Engineer: The target is an ABM domain-containing protein from Acinetobacter, possibly just one domain of it. The site comprises a strand near its C-terminus, the adjoining loops and a nearby helix. The binder is a nanobody, numbered sequentially rather than by an antibody scheme.

Target: MVKLSGQLICESEQELNIVIKCLPEHIKLTRQEQGCVSFEVKQSQNPLIWDVHEVFENRQSFENHQRRISGSVWGIKTQHIQRLYEITLD

Starting binder: AVQLQASGGGFVQPGGSLRLSCAASGFTFSDYTMGWFRQAPGKEREFVSAIDDRGWSKYYADSVKGRFTISRDNSKNTVYLQMNSLRAEDTATYYCAASGRQMFDKPEEVDYWGQGTQVTVSS

Co-folded model of the target and the binder:
Amino acid sequence: MVKLSGQLICESEQELNIVIKCLPEHIKLTRQEQGCVSFEVKQSQNPLIWDVHEVFENRQSFENHQRRISGSVWGIKTQHIQRLYEITLD
Amino acid sequence: AVQLQASGGGFVQPGGSLRLSCAASGFTFSDYTMGWFRQAPGKEREFVSAIDDRGWSKYYADSVKGRFTISRDNSKNTVYLQMNSLRAEDTATYYCAASGRQMFDKPEEVDYWGQGTQVTVSS
Repeated sequence: MVKLSGQLICESEQELNIVIKCLPEHIKLTRQEQGCVSFEVKQSQNPLIWDVHEVFENRQSFENHQRRISGSVWGIKTQHIQRLYEITLD
Repeated sequence: AVQLQASGGGFVQPGGSLRLSCAASGFTFSDYTMGWFRQAPGKEREFVSAIDDRGWSKYYADSVKGRFTISRDNSKNTVYLQMNSLRAEDTATYYCAASGRQMFDKPEEVDYWGQGTQVTVSS
């Protein structure tokens, strides 16, 4: 399994509004992907910071996900928002 | 021509720290996943750590997790490995690695290798 955890860190209200607007469709599309075991993005106690937890069946599924999002509405609109992630490979 | 020039190795006592650097040229650094492998005498080359092209996602071999930190500076075409709490079993030649794949942890997935830098941990 491939597990990703960490934070999506908005540095402004403008970035926060982009996440709020785009996240519902991003979650829907990601959970429909073959090999997505779980996908959670939840706002933390600090409203600008989002806690991210992802689990994919294997490396191929995770790489397919990354390729899809690079050209997606989510990927394009959030590409400048800071991320601090750690990946665990099983 | 592609070059990955690793430096920063040396002799250190157990519990010590070293910082490795790898300066890259000959390819578009910001398009590549970067990482480190190591090889001790008589052993196979093993994965240590990698970091994605944007520096967002990092991953580590279990043996180094919590002690080593990978980072990159795309403006300097350089990847780094901060090694803390060094142990005798960390003694190896450390190789900088680059891949166009979004992830790697096996030598056959690497497109470009550096020459390596020696790290020796002994009391």

How do they meet?

Analyst: Every structure and outcome here is computed, and none is measured. In the binder's CDR2 loop, W56 and K58 pair with the target strand through backbone hydrogen bonds around Y85 and I87. In CDR3, M103 rests against target F62, I87 and L89. Binder D105 and E109 form salt bridges with target R59, and binder R101 with target E63.

Engineer: How does the first trial, W56L+K58D, look for binding?

Analyst: Poor; predicted binding deteriorates sharply. Besides pairing with the strand, binder W56 lies against target Q79 and R83. With a smaller side chain there and the charge reversed at 58, the binder has no reliable placement. The effects of the swaps can't be separated.

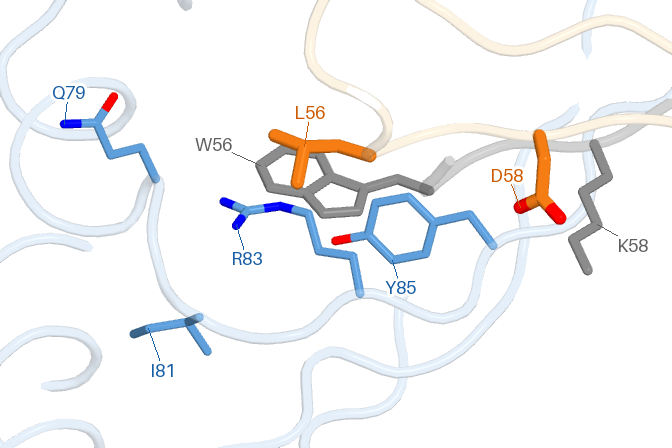
W56L+K58D, with old side chains in gray, new ones in orange, and target Q79, I81, R83 and Y85 in blue. These views use one predicted model apiece and draw its polar contacts as dashes; the text follows the consensus of the predictions, so the two can differ.

Engineer: Claim: Y59A+M103F and the best design so far bind about equally. True or false?

Analyst: True, as predicted. At binder position 59, alanine still touches target I87 but loses L89. F103 keeps methionine's contacts with target I87 and L89, loses F62, and leans on R59 without the former backbone hydrogen bond. The changes may be minor or may cancel, and neither is kept.

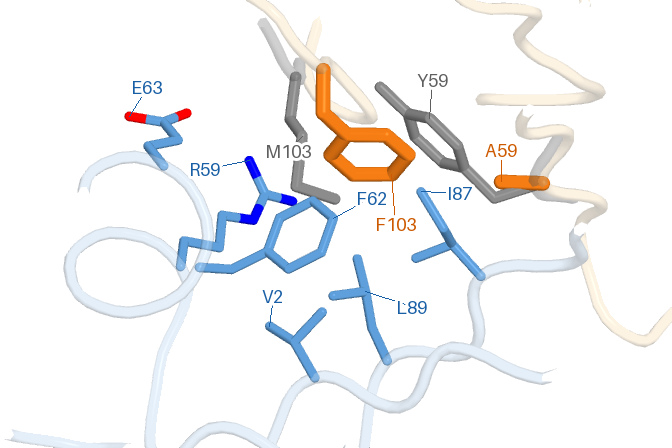
Y59A+M103F beside target R59, F62, I87 and L89.

Engineer: Is W56M+K58Q a poorer binder than the best design so far?

Analyst: Yes, a far poorer one in the prediction. The strand-pairing positions lose an aromatic ring and a positive charge, and no dependable bound arrangement emerges. Their hydrogen bonds use the backbone, so I infer that one or both side chains help hold that backbone in place.

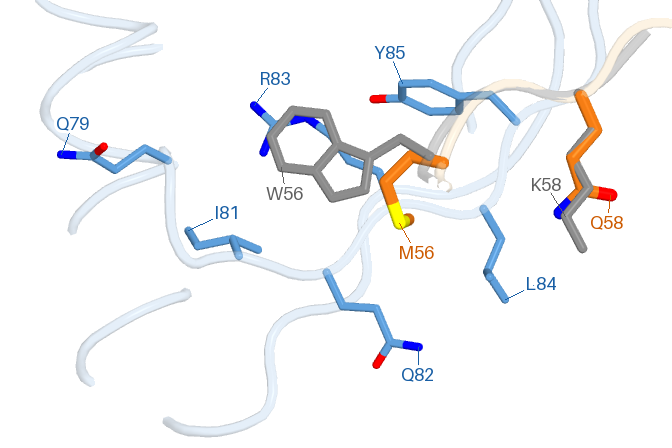
W56M+K58Q laid onto the earlier design's pose, with target Q79, R83 and Y85.

Engineer: Does R101D+D105Y weaken or strengthen the association?

Analyst: It is predicted to weaken it. Binder 101 escapes the like charge of target R59 and trades its salt bridge with E63 for one with R67. Y105 lies against target R59, F62 and L89, but cannot replace aspartate's salt bridge. The binder also shifts, moving W56's backbone pairing from target Y85 to R83. Either the altered charges or the slipped pairing could be responsible.

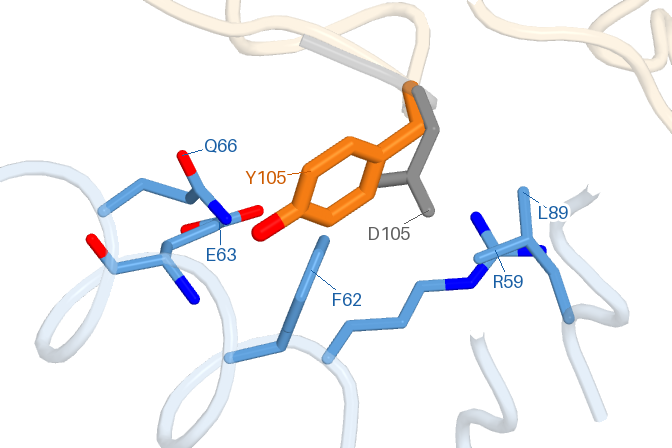
D105Y near target R59, F62 and L89, with the old binder laid onto the new pose.

Engineer: Does K58I reduce how well the binder holds onto the target?

Analyst: Yes, the predicted hold is reduced. Isoleucine keeps the backbone hydrogen bonds to target Y85 and I87, so the contacts don't explain the loss. Lysine's charge or flexibility may contribute.

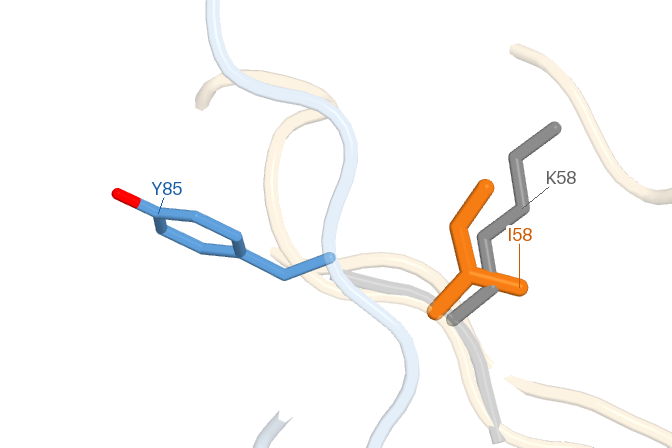
K58I next to target Y85.

Engineer: How does R54Q+K58I look for binding?

Analyst: Poor; computed binding falls steeply. Binder R54 only grazes target Q79, while K58 pairs with the strand, and after both swaps the binder cannot be placed with confidence. Since K58I alone costs less, R54Q probably adds to the damage.

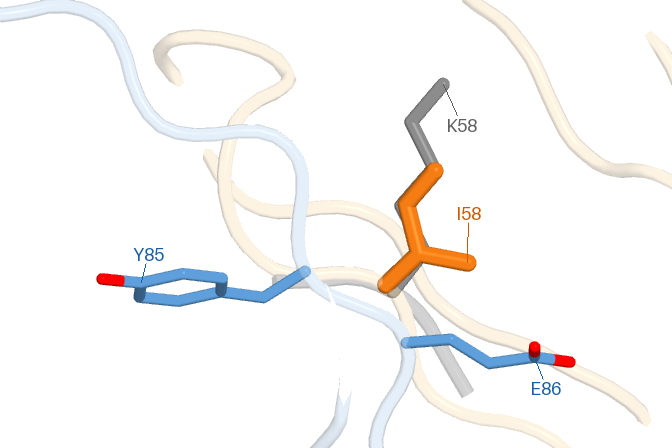
K58I with target Y85 and E86.

Engineer: Claim: R54I binds about as well as the best design so far. True or false?

Analyst: False; it is predicted to bind far worse. Arginine's faint touch on target Q79 gives way to no lasting contact, which seems too little to explain the drop. The long, charged side chain may matter indirectly, perhaps by shaping CDR2.

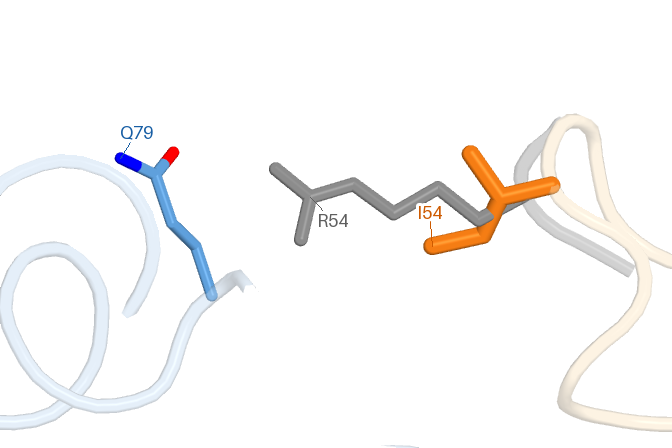
R54I near target Q79.

Engineer: Is W56R+E109L a poorer binder than the best design so far?

Analyst: Yes, much poorer as modelled. Binder R56 forms a salt bridge with target E11, hydrogen-bonds to the H80 backbone and touches H80 and Q82. L109 meets target E63, giving up glutamate's bridge to R59. As the binder moves, position 56 pairs with target R83 instead of Y85, and K58 loses its bond to target I87. The new polar contacts apparently don't make up for what is lost.

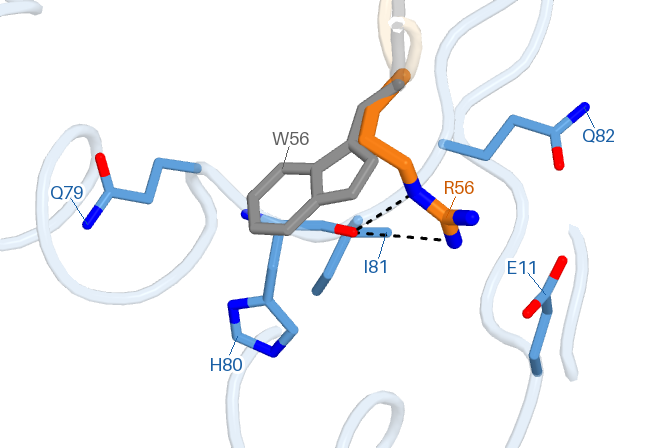
W56R with target E11, H80 and Q82, the old binder laid onto the new pose.

Engineer: Does S57L weaken or strengthen the association?

Analyst: It weakens the predicted association. Serine touches only target I87, whereas leucine also reaches F62 and Y85. A hydrophobic side chain would seem suited to those neighbours, so the contacts leave this result unexplained. The starting design remains the best design so far.

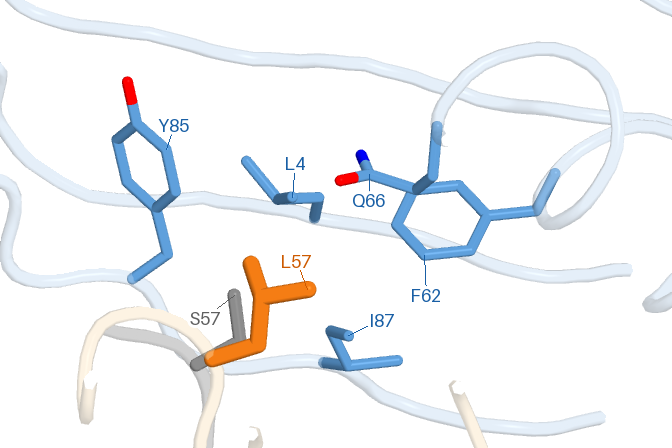
S57L among target L4, F62, Q66, Y85 and I87.

Engineer: Does S57W loosen the binder's hold?

Analyst: No, the predicted hold becomes firmer. Tryptophan keeps the contact with target I87 and adds F62, Q66 and Y85, while binder Y60 comes against target E86. Given the leucine result, hydrophobicity alone seems insufficient; a broad, flat ring may better fit this space between helix and strand. S57W is carried forward in the best design so far.

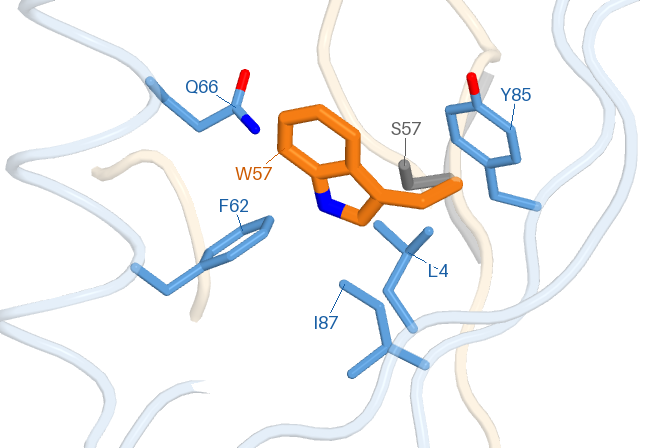
S57W among target L4, F62, Q66, Y85 and I87.

Engineer: On that background, how does Y59W+E109Q look?

Analyst: Poor; binding is expected to deteriorate greatly. Binder Y59, which lies on target I87 and L89, becomes bulkier, and E109 loses the charge that pairs with target R59. No trustworthy placement results, and this trial cannot apportion the blame.

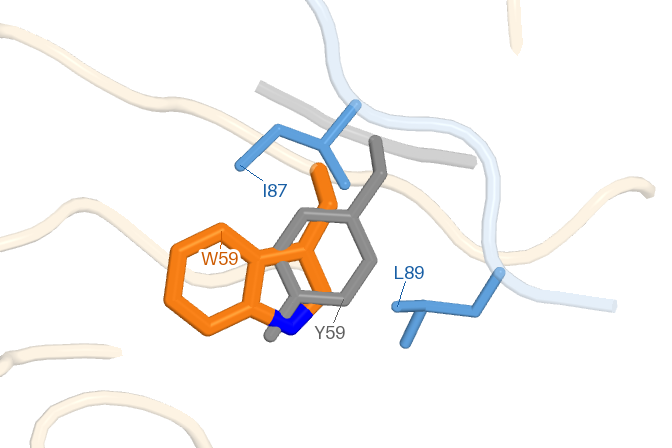
Y59W beside target I87 and L89.

Engineer: Claim: W56Y+E109D and the best design so far bind about equally. True or false?

Analyst: False; the variant's computed binding is far worse. Y56 keeps the backbone bond to target Y85 and the contact with R83, but touches Q82 instead of Q79. D109 keeps the negative charge yet loses the bridge to target R59, plausibly because aspartate is shorter. New backbone bonds from binder Y60 to target I87 and L89 don't rescue the variant.

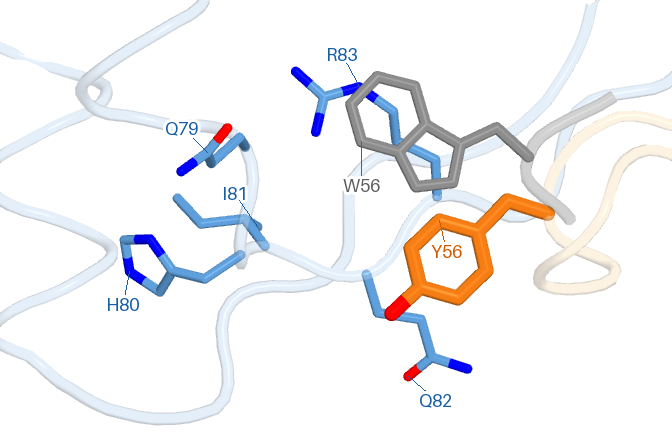
W56Y with target Q79, Q82 and R83.

Engineer: Is E108S a poorer binder than the best design so far?

Analyst: No, it is predicted to be equivalent. Neither side chain has a stable contact with the target, which may explain the tolerance. A salt bridge appears between binder K65 and target E86 without evident benefit, and the swap is not kept.

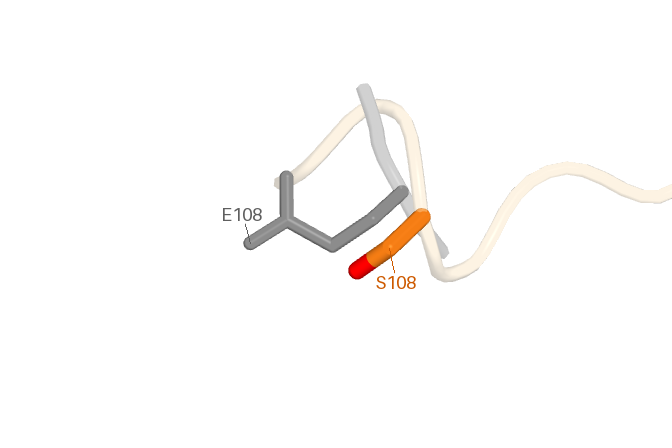
E108S, with no target residue close enough to be drawn.

Engineer: Does E109T weaken or strengthen the association?

Analyst: It weakens the modelled association severely. Short, neutral threonine loses the salt bridge with target R59 and finds no steady replacement. Elsewhere, binder Y60 leaves target E86 as binder K65 bridges to it. This swap isolates position 109 and, alongside the earlier paired swaps, suggests that glutamate's charge and reach both matter in this arrangement.

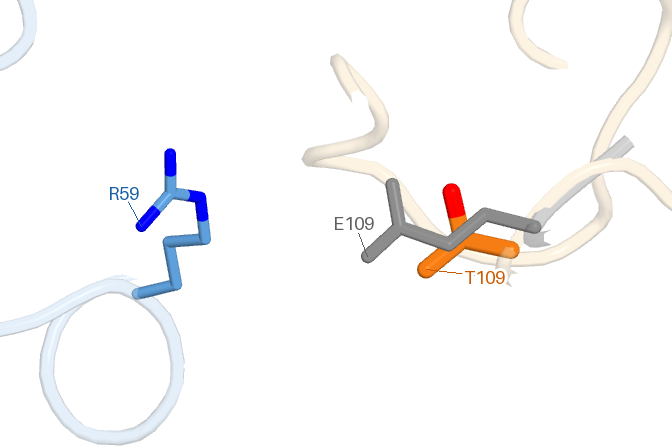
E109T near target R59.

Engineer: Does K106E reduce the binder's hold on the target?

Analyst: No, the predicted hold is essentially unaffected. Neither lysine nor glutamate engages the target consistently here, which probably explains why a charge reversal is tolerated. The binder keeps K106.

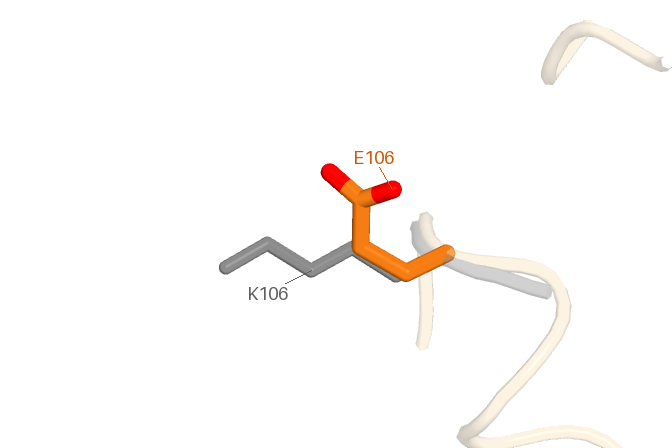
K106E, with no target residue near enough to show.

Engineer: How does W56F+Y59W look for binding?

Analyst: Poor; predicted binding declines. F56 keeps the contact with target R83 and the backbone bond to Y85, but loses Q79. Binder W59 touches target I87 but no longer L89. Although binder K65 gains polar contacts with target E86 and T88, the result suggests that aromatic rings are not interchangeable at one or both positions.

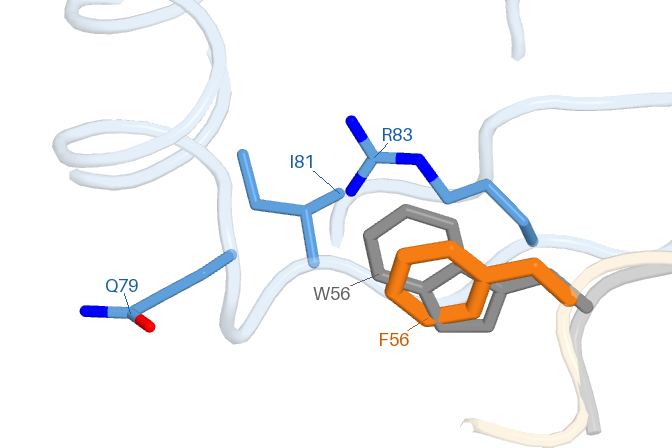
W56F beside target Q79, I81 and R83.

Engineer: Claim: F104N+D105L binds about as well as the best design so far. True or false?

Analyst: False; it is predicted to bind better. Binder F104 only brushes target R59, whereas N104 rests against target E63. L105 gives up aspartate's bridge to target R59 and sits on L89, a natural hydrophobic partner. The binder shifts: its F47 reaches target L89, its R54 hydrogen-bonds to the Q79 backbone, and its W56 moves from Q79 to H80. Binder W57 and M103 both leave target F62. The gain may come from either swap or the whole rearrangement, and both swaps are carried forward.

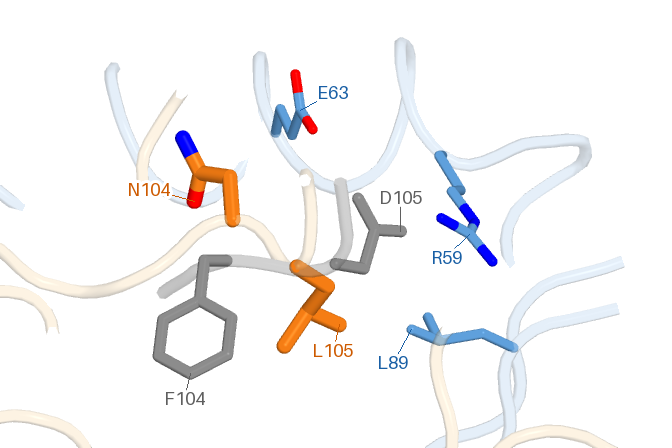
F104N+D105L with target R59, E63 and L89, the old binder laid onto the new pose.

Engineer: Is K58L+L105K a poorer binder than the best design so far?

Analyst: Yes, far poorer by prediction. Strand-pairing K58 loses its charge, while a charged lysine replaces the leucine on target L89, and no credible bound arrangement is found. Lysine seems ill suited to that hydrophobic contact, but the K58I result makes K58L suspect too.

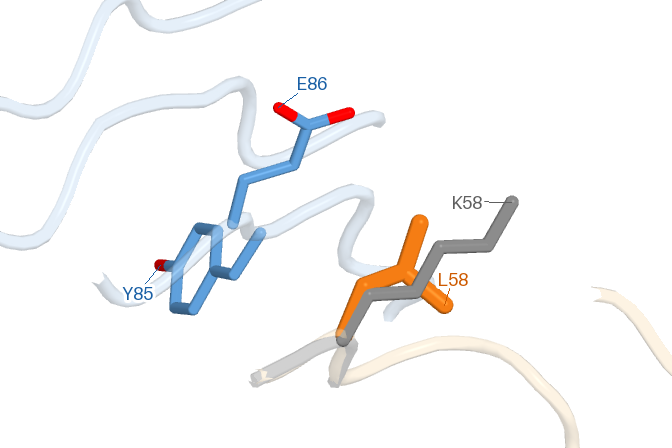
K58L laid onto the earlier design's pose, with target Y85 and E86.

Engineer: Which design is best overall?

Analyst: The one with S57W+F104N+D105L. It is predicted to bind far better than the start, with a confidently modelled interface.

Final binder: AVQLQASGGGFVQPGGSLRLSCAASGFTFSDYTMGWFRQAPGKEREFVSAIDDRGWWKYYADSVKGRFTISRDNSKNTVYLQMNSLRAEDTATYYCAASGRQMNLKPEEVDYWGQGTQVTVSS

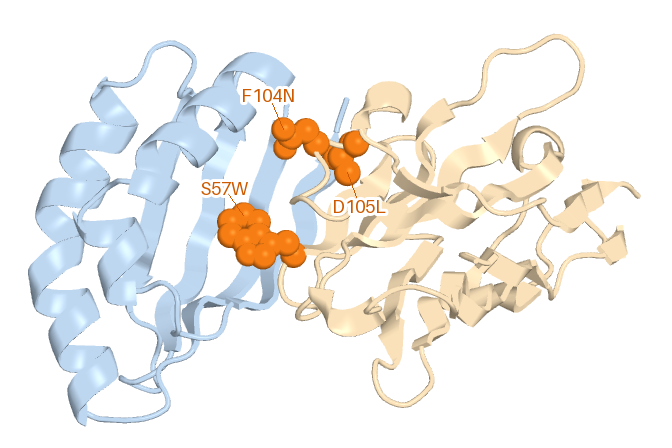
The whole final complex, with the target pale blue, the binder pale orange and the side chains of S57W+F104N+D105L as orange spheres.

Engineer: What does this target want from a binder?

Analyst: The predictions favor backbone pairing along target Y85, I87 and L89, supplied by binder W56, K58, Y60 and D62. Around that, they favor tryptophan at 56 against target H80 through R83, and tryptophan at 57 against target L4, Q66, R83, Y85 and I87. Target L89 takes aromatic or hydrophobic partners, namely binder F47, Y59 and L105, the last favored together with a small polar N104 beside target E63. Binder lysines 65 and 106 complement target E86 and E63, respectively.

They also favor keeping binder R54, K58 and E109, since single swaps at each lower predicted binding, although E109's salt bridge is absent from the final interface. Avoid leucine at 57, and be wary of changes that slip the strand pairing or replace W56. Every variant lacking that tryptophan fares worse in the predictions, though each also carries another swap.